Minibinder design against arsenate reductase from Spirochaetota

Target sequence: MIQIIGTKSCAQTRAAIRFLKERRADYQFVDLKERSLSKGELENIFSRIAPEECIDKDGRTYAKLGLEYKVYDAAEELDGNNLLFRTPILRSRGRVAIGYDEAFLKGEL

Starting binder: NSSSKIEAQIERVIKKIKKSAKRLAEAIKNGGSEVMIKYEARYLMKLFKYLAELLEERARRRRQ

Here is the predicted structure of the unmutated complex.
């Protein structure tokens, strides 16, 4: 079962969910506005994708925290701020992708 | 006070350097992911660059 991590307001997150729904594939949606990622989830994600690559630098949270003007630890900031993540994050059986990734989604059919 | 502020910044950066260096050493020793090892090393480099800038600024202020 693939895990889709994102927000309902994210167009790419909705597109990933729609892709799976239309093909009647099982998935778990994790809403970053409702819960934080566990230590295990974060460790898995960061073992595949560098924490700096996981940050949505065009998002409101990045701007609000002023991260552009700081030397920061990306992993620590993401752990403390769910809405810093680029979305969706796609997780399945240890594999991870960020953004709408049709090849990844097809692999779950 | 700006002099007190820069000393506090230096101390905070030194603490972060110690923590980052420890994480990097442990990741290398214990076979941590290559992705995280590269990330930690690059973060540590940024910390040292920032420390150098703070020390240069402190030295400049001490000449006044």
């Amino acid at each position: 079962m693939i895990q889709i991590i994102g927000t309902k307001s994210c167009a790419q997150t909705r597109a990933a969910i729609r892709f799976l729904k239309e093909r009647r594939a099982d998935y778990q949606f994790v809403d970053l506005k409702e819960r934080s990622l566990s230590k295990g989830e974060l460790e898995n994600i960061f073992s595949r994708i560098a924490p700096e690559e996981c940050i949505d630098k065009d998002g409101r949270t990045y701007a609000k925290l002023g991260l552009e003007y700081k030397v920061y630890d990306a992993a620590e900031e993401l752990d403390g701020n769910n809405l810093l993540f680029r979305t969706p994050i796609l997780r399945s059986r240890g594999r991870v992708a960020i953004g709408y990734d049709e090849a990844f989604l097809k692999g779950e059919l | 006070n700006s002099s007190s502020k820069i000393e506090a910044q230096i101390e905070r950066v030194i603490k972060k350097i110690k923590k980052s260096a420890k994480r990097l050493a442990e990741a290398i020793k214990n076979g941590g992911s290559e992705v995280m090892i590269k990330y930690e090393a690059r973060y540590l480099m940024k910390l040292f660059k920032y420390l150098a800038e703070l020390l240069e600024e402190r030295a400049r202020r001490r000449r006044q």

The site joins two stretches of the target: F46 to P51, and V71 to A75, which includes the acidic D73. The binder meets them mainly with its second helix, aided by R23 on the first helix and S33 in the connecting loop. All structures and outcomes here are a structural model's predictions, plausible but not checked by experiment. The starting binder is the first lead, and each variant is made from the current lead and compared with it.

1. Y43N and K46Y alter the second helix, where Y43 lies against target Y72 and D73 and K46 grazes target V71. The variant is far less likely to bind, by the model, and is dropped. It has no reliable placement on the target. Losing the ring at 43 or crowding position 46 could be responsible.

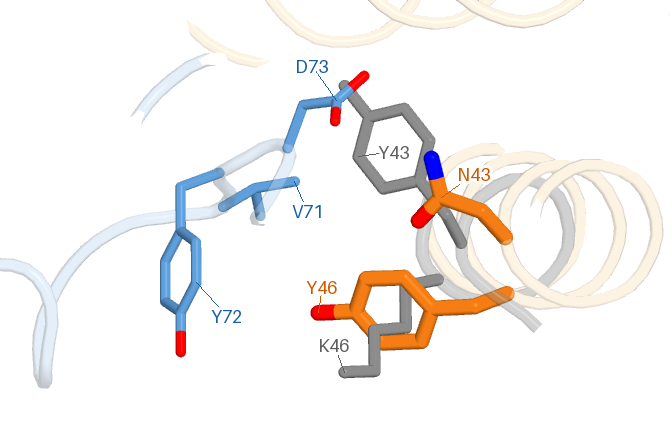
Y43N and K46Y near target V71, Y72 and D73, with old side chains gray, new ones orange and target residues blue. Each close-up shows one of several predicted models, with close polar atoms joined by dashes; the description keeps to bonds found in a majority of the models.

2. L24F and K29A change first-helix residues that make no lasting contact with the target. Expected binding is about the same, and the current lead stays. Neither new side chain reaches the site, which probably explains the result, although binder L47 now touches target V71.

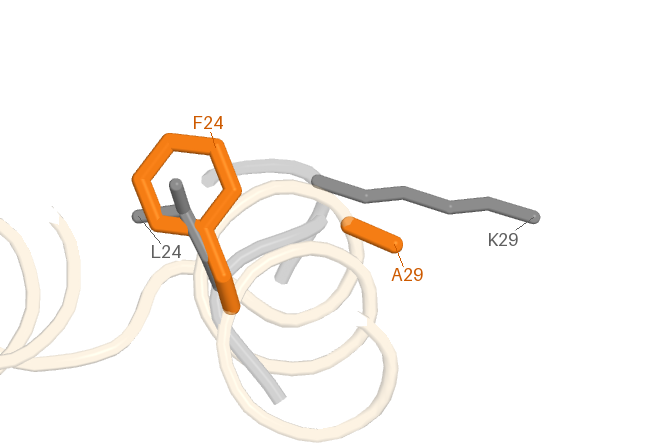
L24F and K29A, with no target residue close enough to draw.

3. Y39L is paired with Y43F. Y39 rests on target P51 and A74 and hydrogen-bonds to D73 and the backbone of A74 and A75, while Y43 covers target Y72 and D73. A much weaker binder is expected, so the pair is discarded. The model cannot dock it with confidence. Leucine has neither tyrosine's reach nor its hydroxyl, making position 39 the likelier cause.

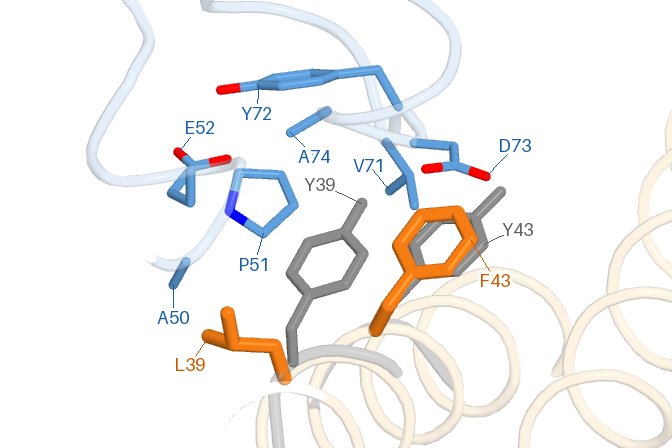
Y39L and Y43F laid onto the earlier design's pose, near target P51, Y72, D73 and A74.

4. Y43F alone removes the hydroxyl from the ring lying on target Y72 and D73. The model finds binding about as likely as before, and the edit is not kept. F43 touches the same residues, so this hydroxyl seems dispensable. That points to Y39L as the damaging edit in variant 3.

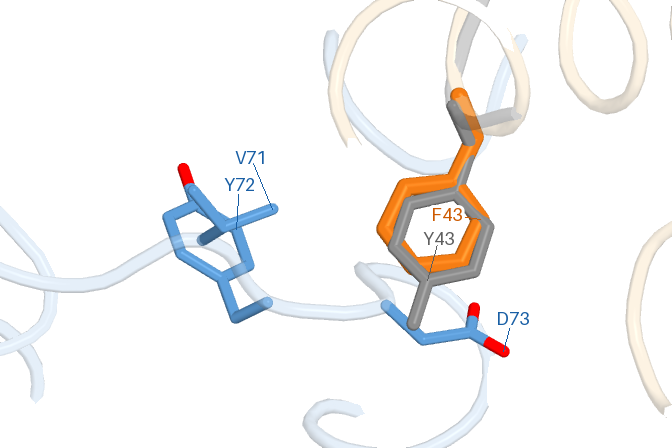
Y43F beside target V71, Y72 and D73.

5. E40R reverses the charge of a second-helix residue with no regular target contact. This variant is expected to be a much stronger binder and becomes the current lead. R40 only brushes target D73, while binder R23 adds a salt bridge to target E76. The gain is probably electrostatic, since a positive side chain replaces a negative one beside an acidic patch.

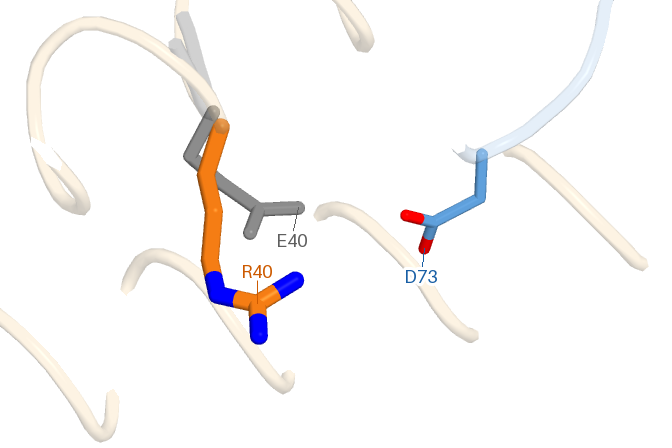
E40R beside target D73.

6. Y50F takes the hydroxyl off a second-helix tyrosine that leans on target V71. Predicted binding hardly moves, and Y50 stays. F50 keeps the contact, as fits a valine partner whose side chain offers only nonpolar surface.

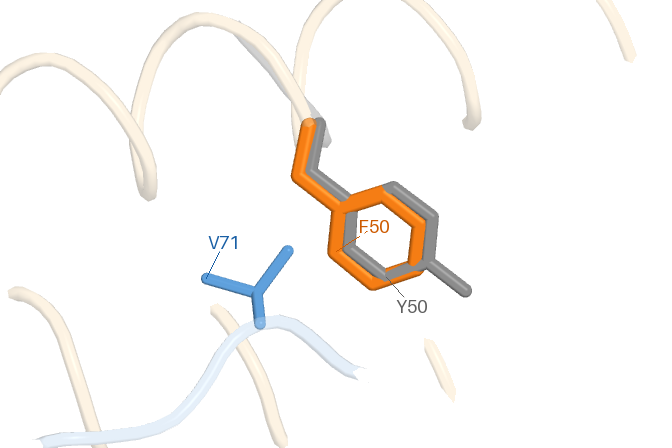
Y50F beside target V71.

7. S33P and Y43L come together. Loop residue S33 touches target S47, and Y43 in the current lead spans target V71, Y72 and D73. By the model, the variant is more likely to bind, and both edits carry forward. P33 still meets target S47, while L43 touches only D73. Proline may stiffen the loop, or leucine may fit better beside R40, but neither edit is tested alone.

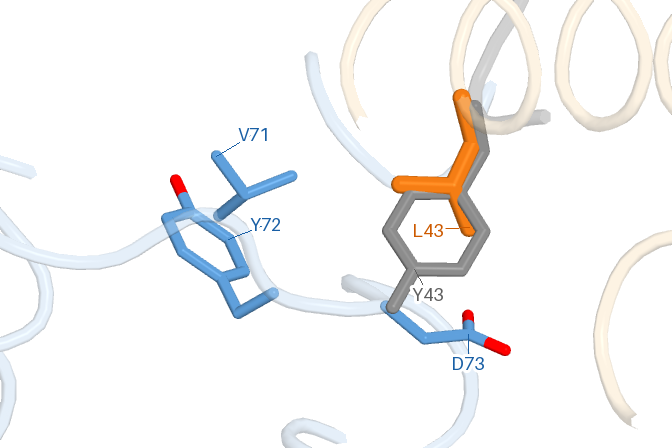
Y43L near target V71, Y72 and D73.

8. R23K swaps the first-helix arginine that forms salt bridges with target D73 and E76. The variant is expected to bind about equally well, and R23 is retained. K23 reaches the same acids, suggesting that positive charge matters more here than arginine's particular shape.

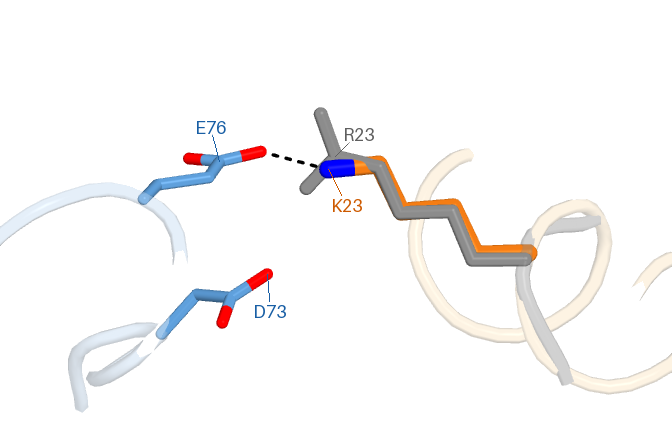
R23K facing target D73 and E76.

9. M36L, Y39L, R40T and L43R run along the second helix. M36 contacts target F46 and P51, and Y39 has its hydrogen bonds to target D73 and A74. R40 now forms a salt bridge with target D73, which L43 also touches. Binding is far less likely, by the model, and the current lead stands. No dependable complex emerges. Y39L is already suspect and R40T removes a favorable charge, though the other edits may contribute.

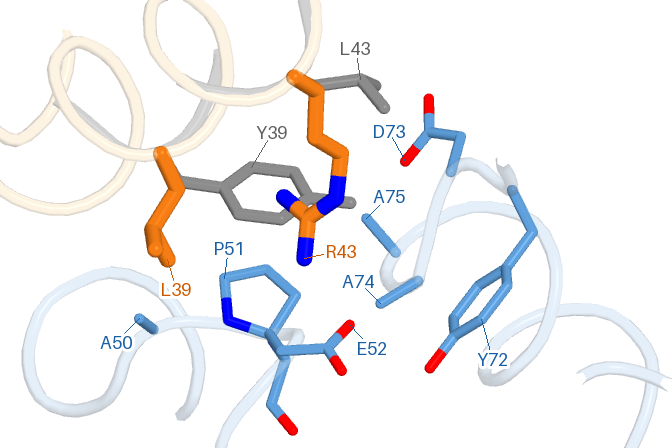
Y39L and L43R laid onto the earlier design's pose, near target P51, Y72, D73 and A74.

10. Y50F is tried again, now with P33 and L43 present and Y50 still against target V71. Expected strength is essentially unchanged, so the tyrosine remains. The ring again holds the contact without its hydroxyl.

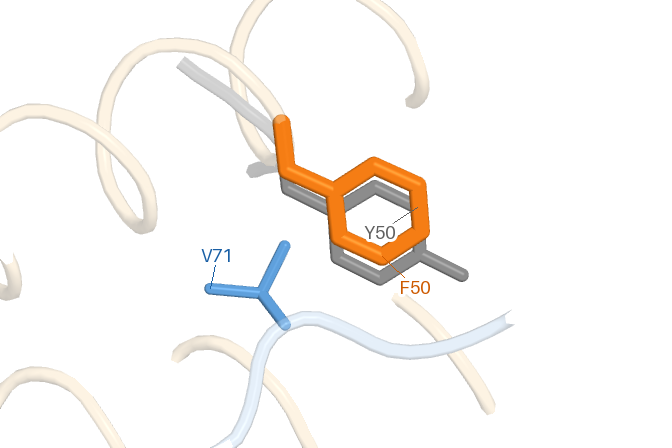
Y50F next to target V71.

11. P33S, V35N, R40H and L43N span the loop and second helix. P33 touches target S47, V35 sits against target S47, R48 and A50, and R40 and L43 both meet target D73. The result is expected to be a far weaker binder and is set aside. Its position on the target is uncertain. Asparagines replace nonpolar contacts and histidine is mostly uncharged at neutral pH, so several losses may add up.

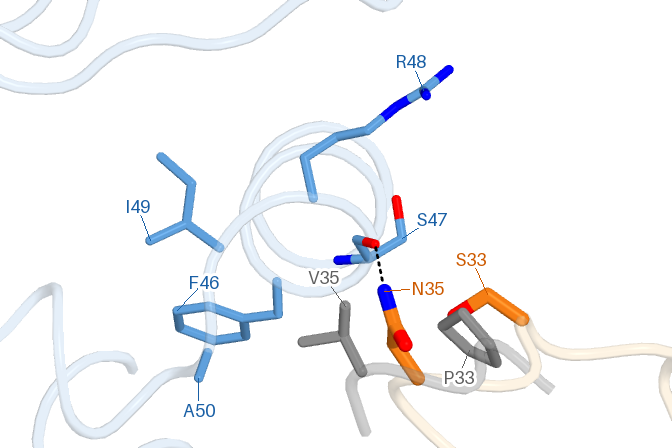
V35N and P33S near target F46, S47, R48, I49 and A50.

12. K19H, Y39F, L43N and Y50W involve both helices. K19 forms a salt bridge with target E76, Y39 hydrogen-bonds to target D73 and A74, L43 touches target D73, and Y50 touches target V71. The model makes this variant much less likely to bind, and it goes no further. It finds no convincing docked arrangement. Phenylalanine cannot make Y39's side-chain hydrogen bonds, a plausible cause that cannot be separated from the other edits.

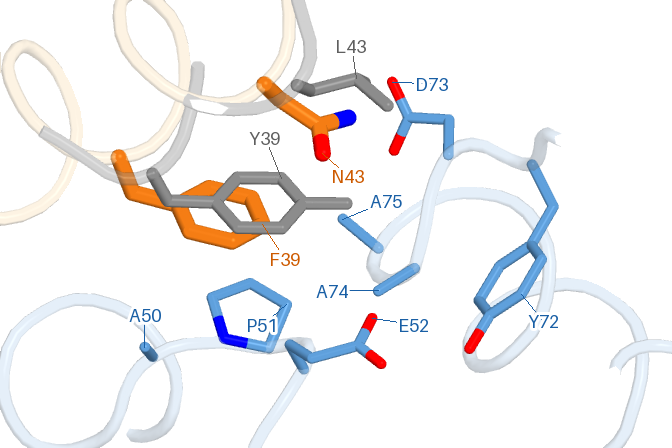
Y39F and L43N near target P51, Y72, D73 and A74.

13. Y39I and L47V put smaller, beta-branched residues in the second helix. Y39 lies on target P51 and A74 while hydrogen-bonding to D73 and A74, and L47 contacts target V71. Expected binding weakens sharply, and neither edit is kept. The model again cannot settle on a complex. Isoleucine lacks both ring and hydroxyl, and valine may fall short of target V71.

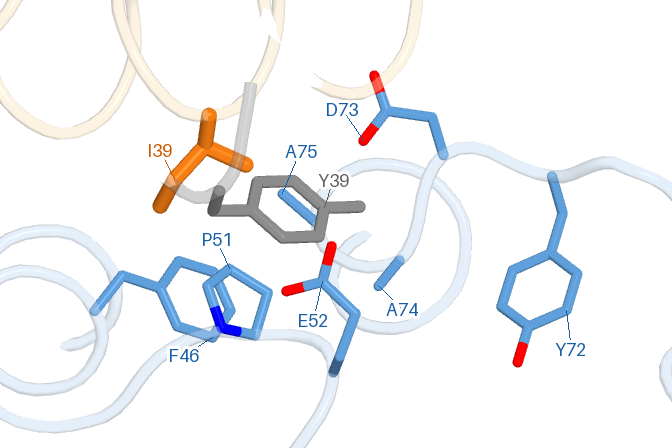
Y39I near target P51, D73, A74 and A75.

14. M36I replaces the methionine nestled against target F46 and P51. A weaker binder is expected, so M36 stays. I36 touches the same residues, and the contacts alone do not explain the drop. Methionine's flexible, unbranched chain may follow this surface better, and it also suits a helix better than isoleucine does.

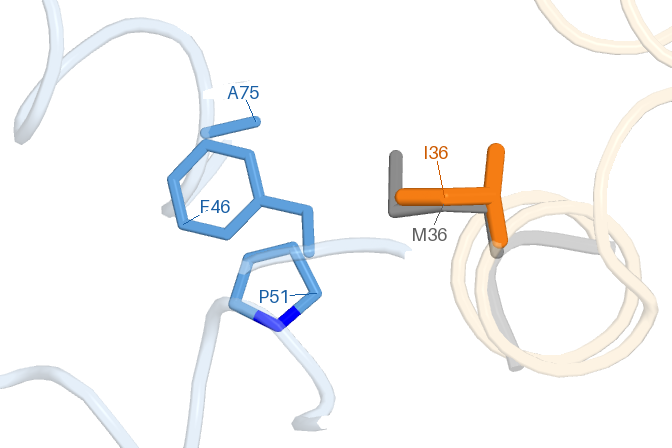
M36I near target F46, P51 and A75.

15. K16N, G31R, K46A and L47F are made together. First-helix K16 hydrogen-bonds to the backbone of target V71, and loop residue G31 has no stable target contact. Binder K46 skims target V71, and binder L47 rests on it. The variant is expected to be a stronger binder and takes over as the current lead. N16 and R31 stay clear of the target, A46 still skims target V71, and F47 lies against it. Binder R42 gains a salt bridge to target E52. That bridge or the larger ring at 47 may outweigh the lost hydrogen bond, but no single edit can be credited.

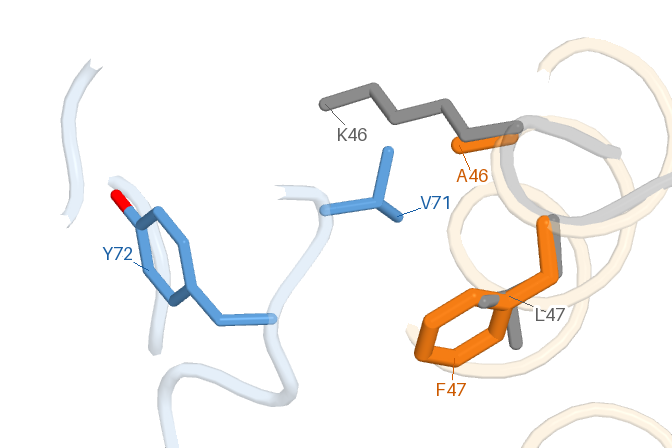
L47F and K46A near target V71 and Y72.

16. R23K, P33S, R42L and L43F are combined. R23 pairs with target D73 and E76, P33 meets target S47, R42 pairs with target E52, and L43 touches target D73. Binding becomes far less likely, by the model, and the current lead is kept. The variant cannot be placed reliably. Lysine at 23 and phenylalanine at 43 are tolerated in earlier leads, so suspicion falls on losing the R42 charge or the loop proline, or on the combination.

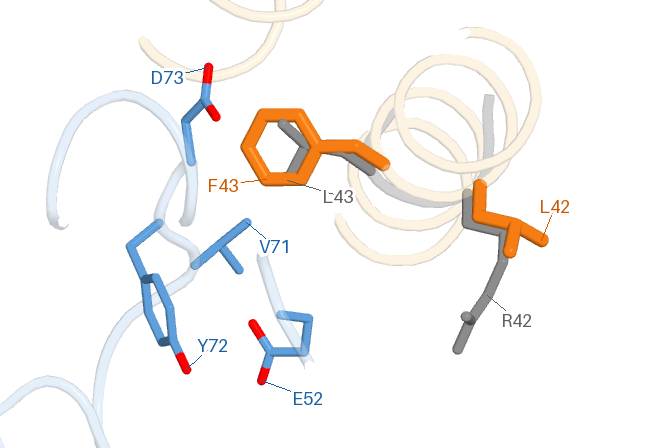
L43F and R42L near target E52, V71, Y72 and D73.

The best design overall is variant 15, which carries K16N, G31R, S33P, E40R, Y43L, K46A and L47F. It has a confidently modelled interface and is expected to be a much stronger binder than the start.

Final binder: NSSSKIEAQIERVIKNIKKSAKRLAEAIKNRGPEVMIKYRARLLMAFFKYLAELLEERARRRRQ

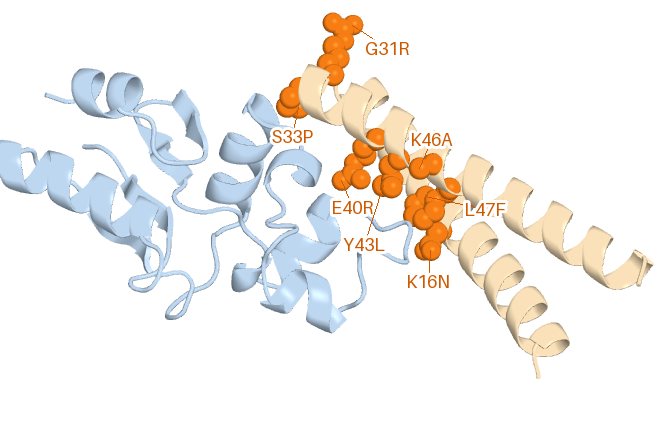
The final complex, with the target pale blue, the binder pale orange and side chains that differ from the start as orange spheres.

The predictions favor a binder that surrounds the target's acids with positive charge: K19 toward E76, R23 toward D73 and E76, R40 toward D73, and R42 toward E52. Lysine also serves at binder position 23, while glutamate at 40 is best avoided. At the center they favor tyrosine at 39, lying on target P51, E52 and A74 and hydrogen-bonding to D73 and the A74 backbone. Every variant that replaces it fares far worse, although each carries other edits too.

Around that center, the model prefers nonpolar side chains. Binder P33 and V35 cover the stretch around target S47, and methionine suits position 36 better than isoleucine against target F46 and P51. Binder F47 and Y50 meet target V71, with phenylalanine equally acceptable at 50. Position 43 accepts leucine or an aromatic ring, whereas asparagine and arginine appear there only in combinations predicted to bind much more weakly.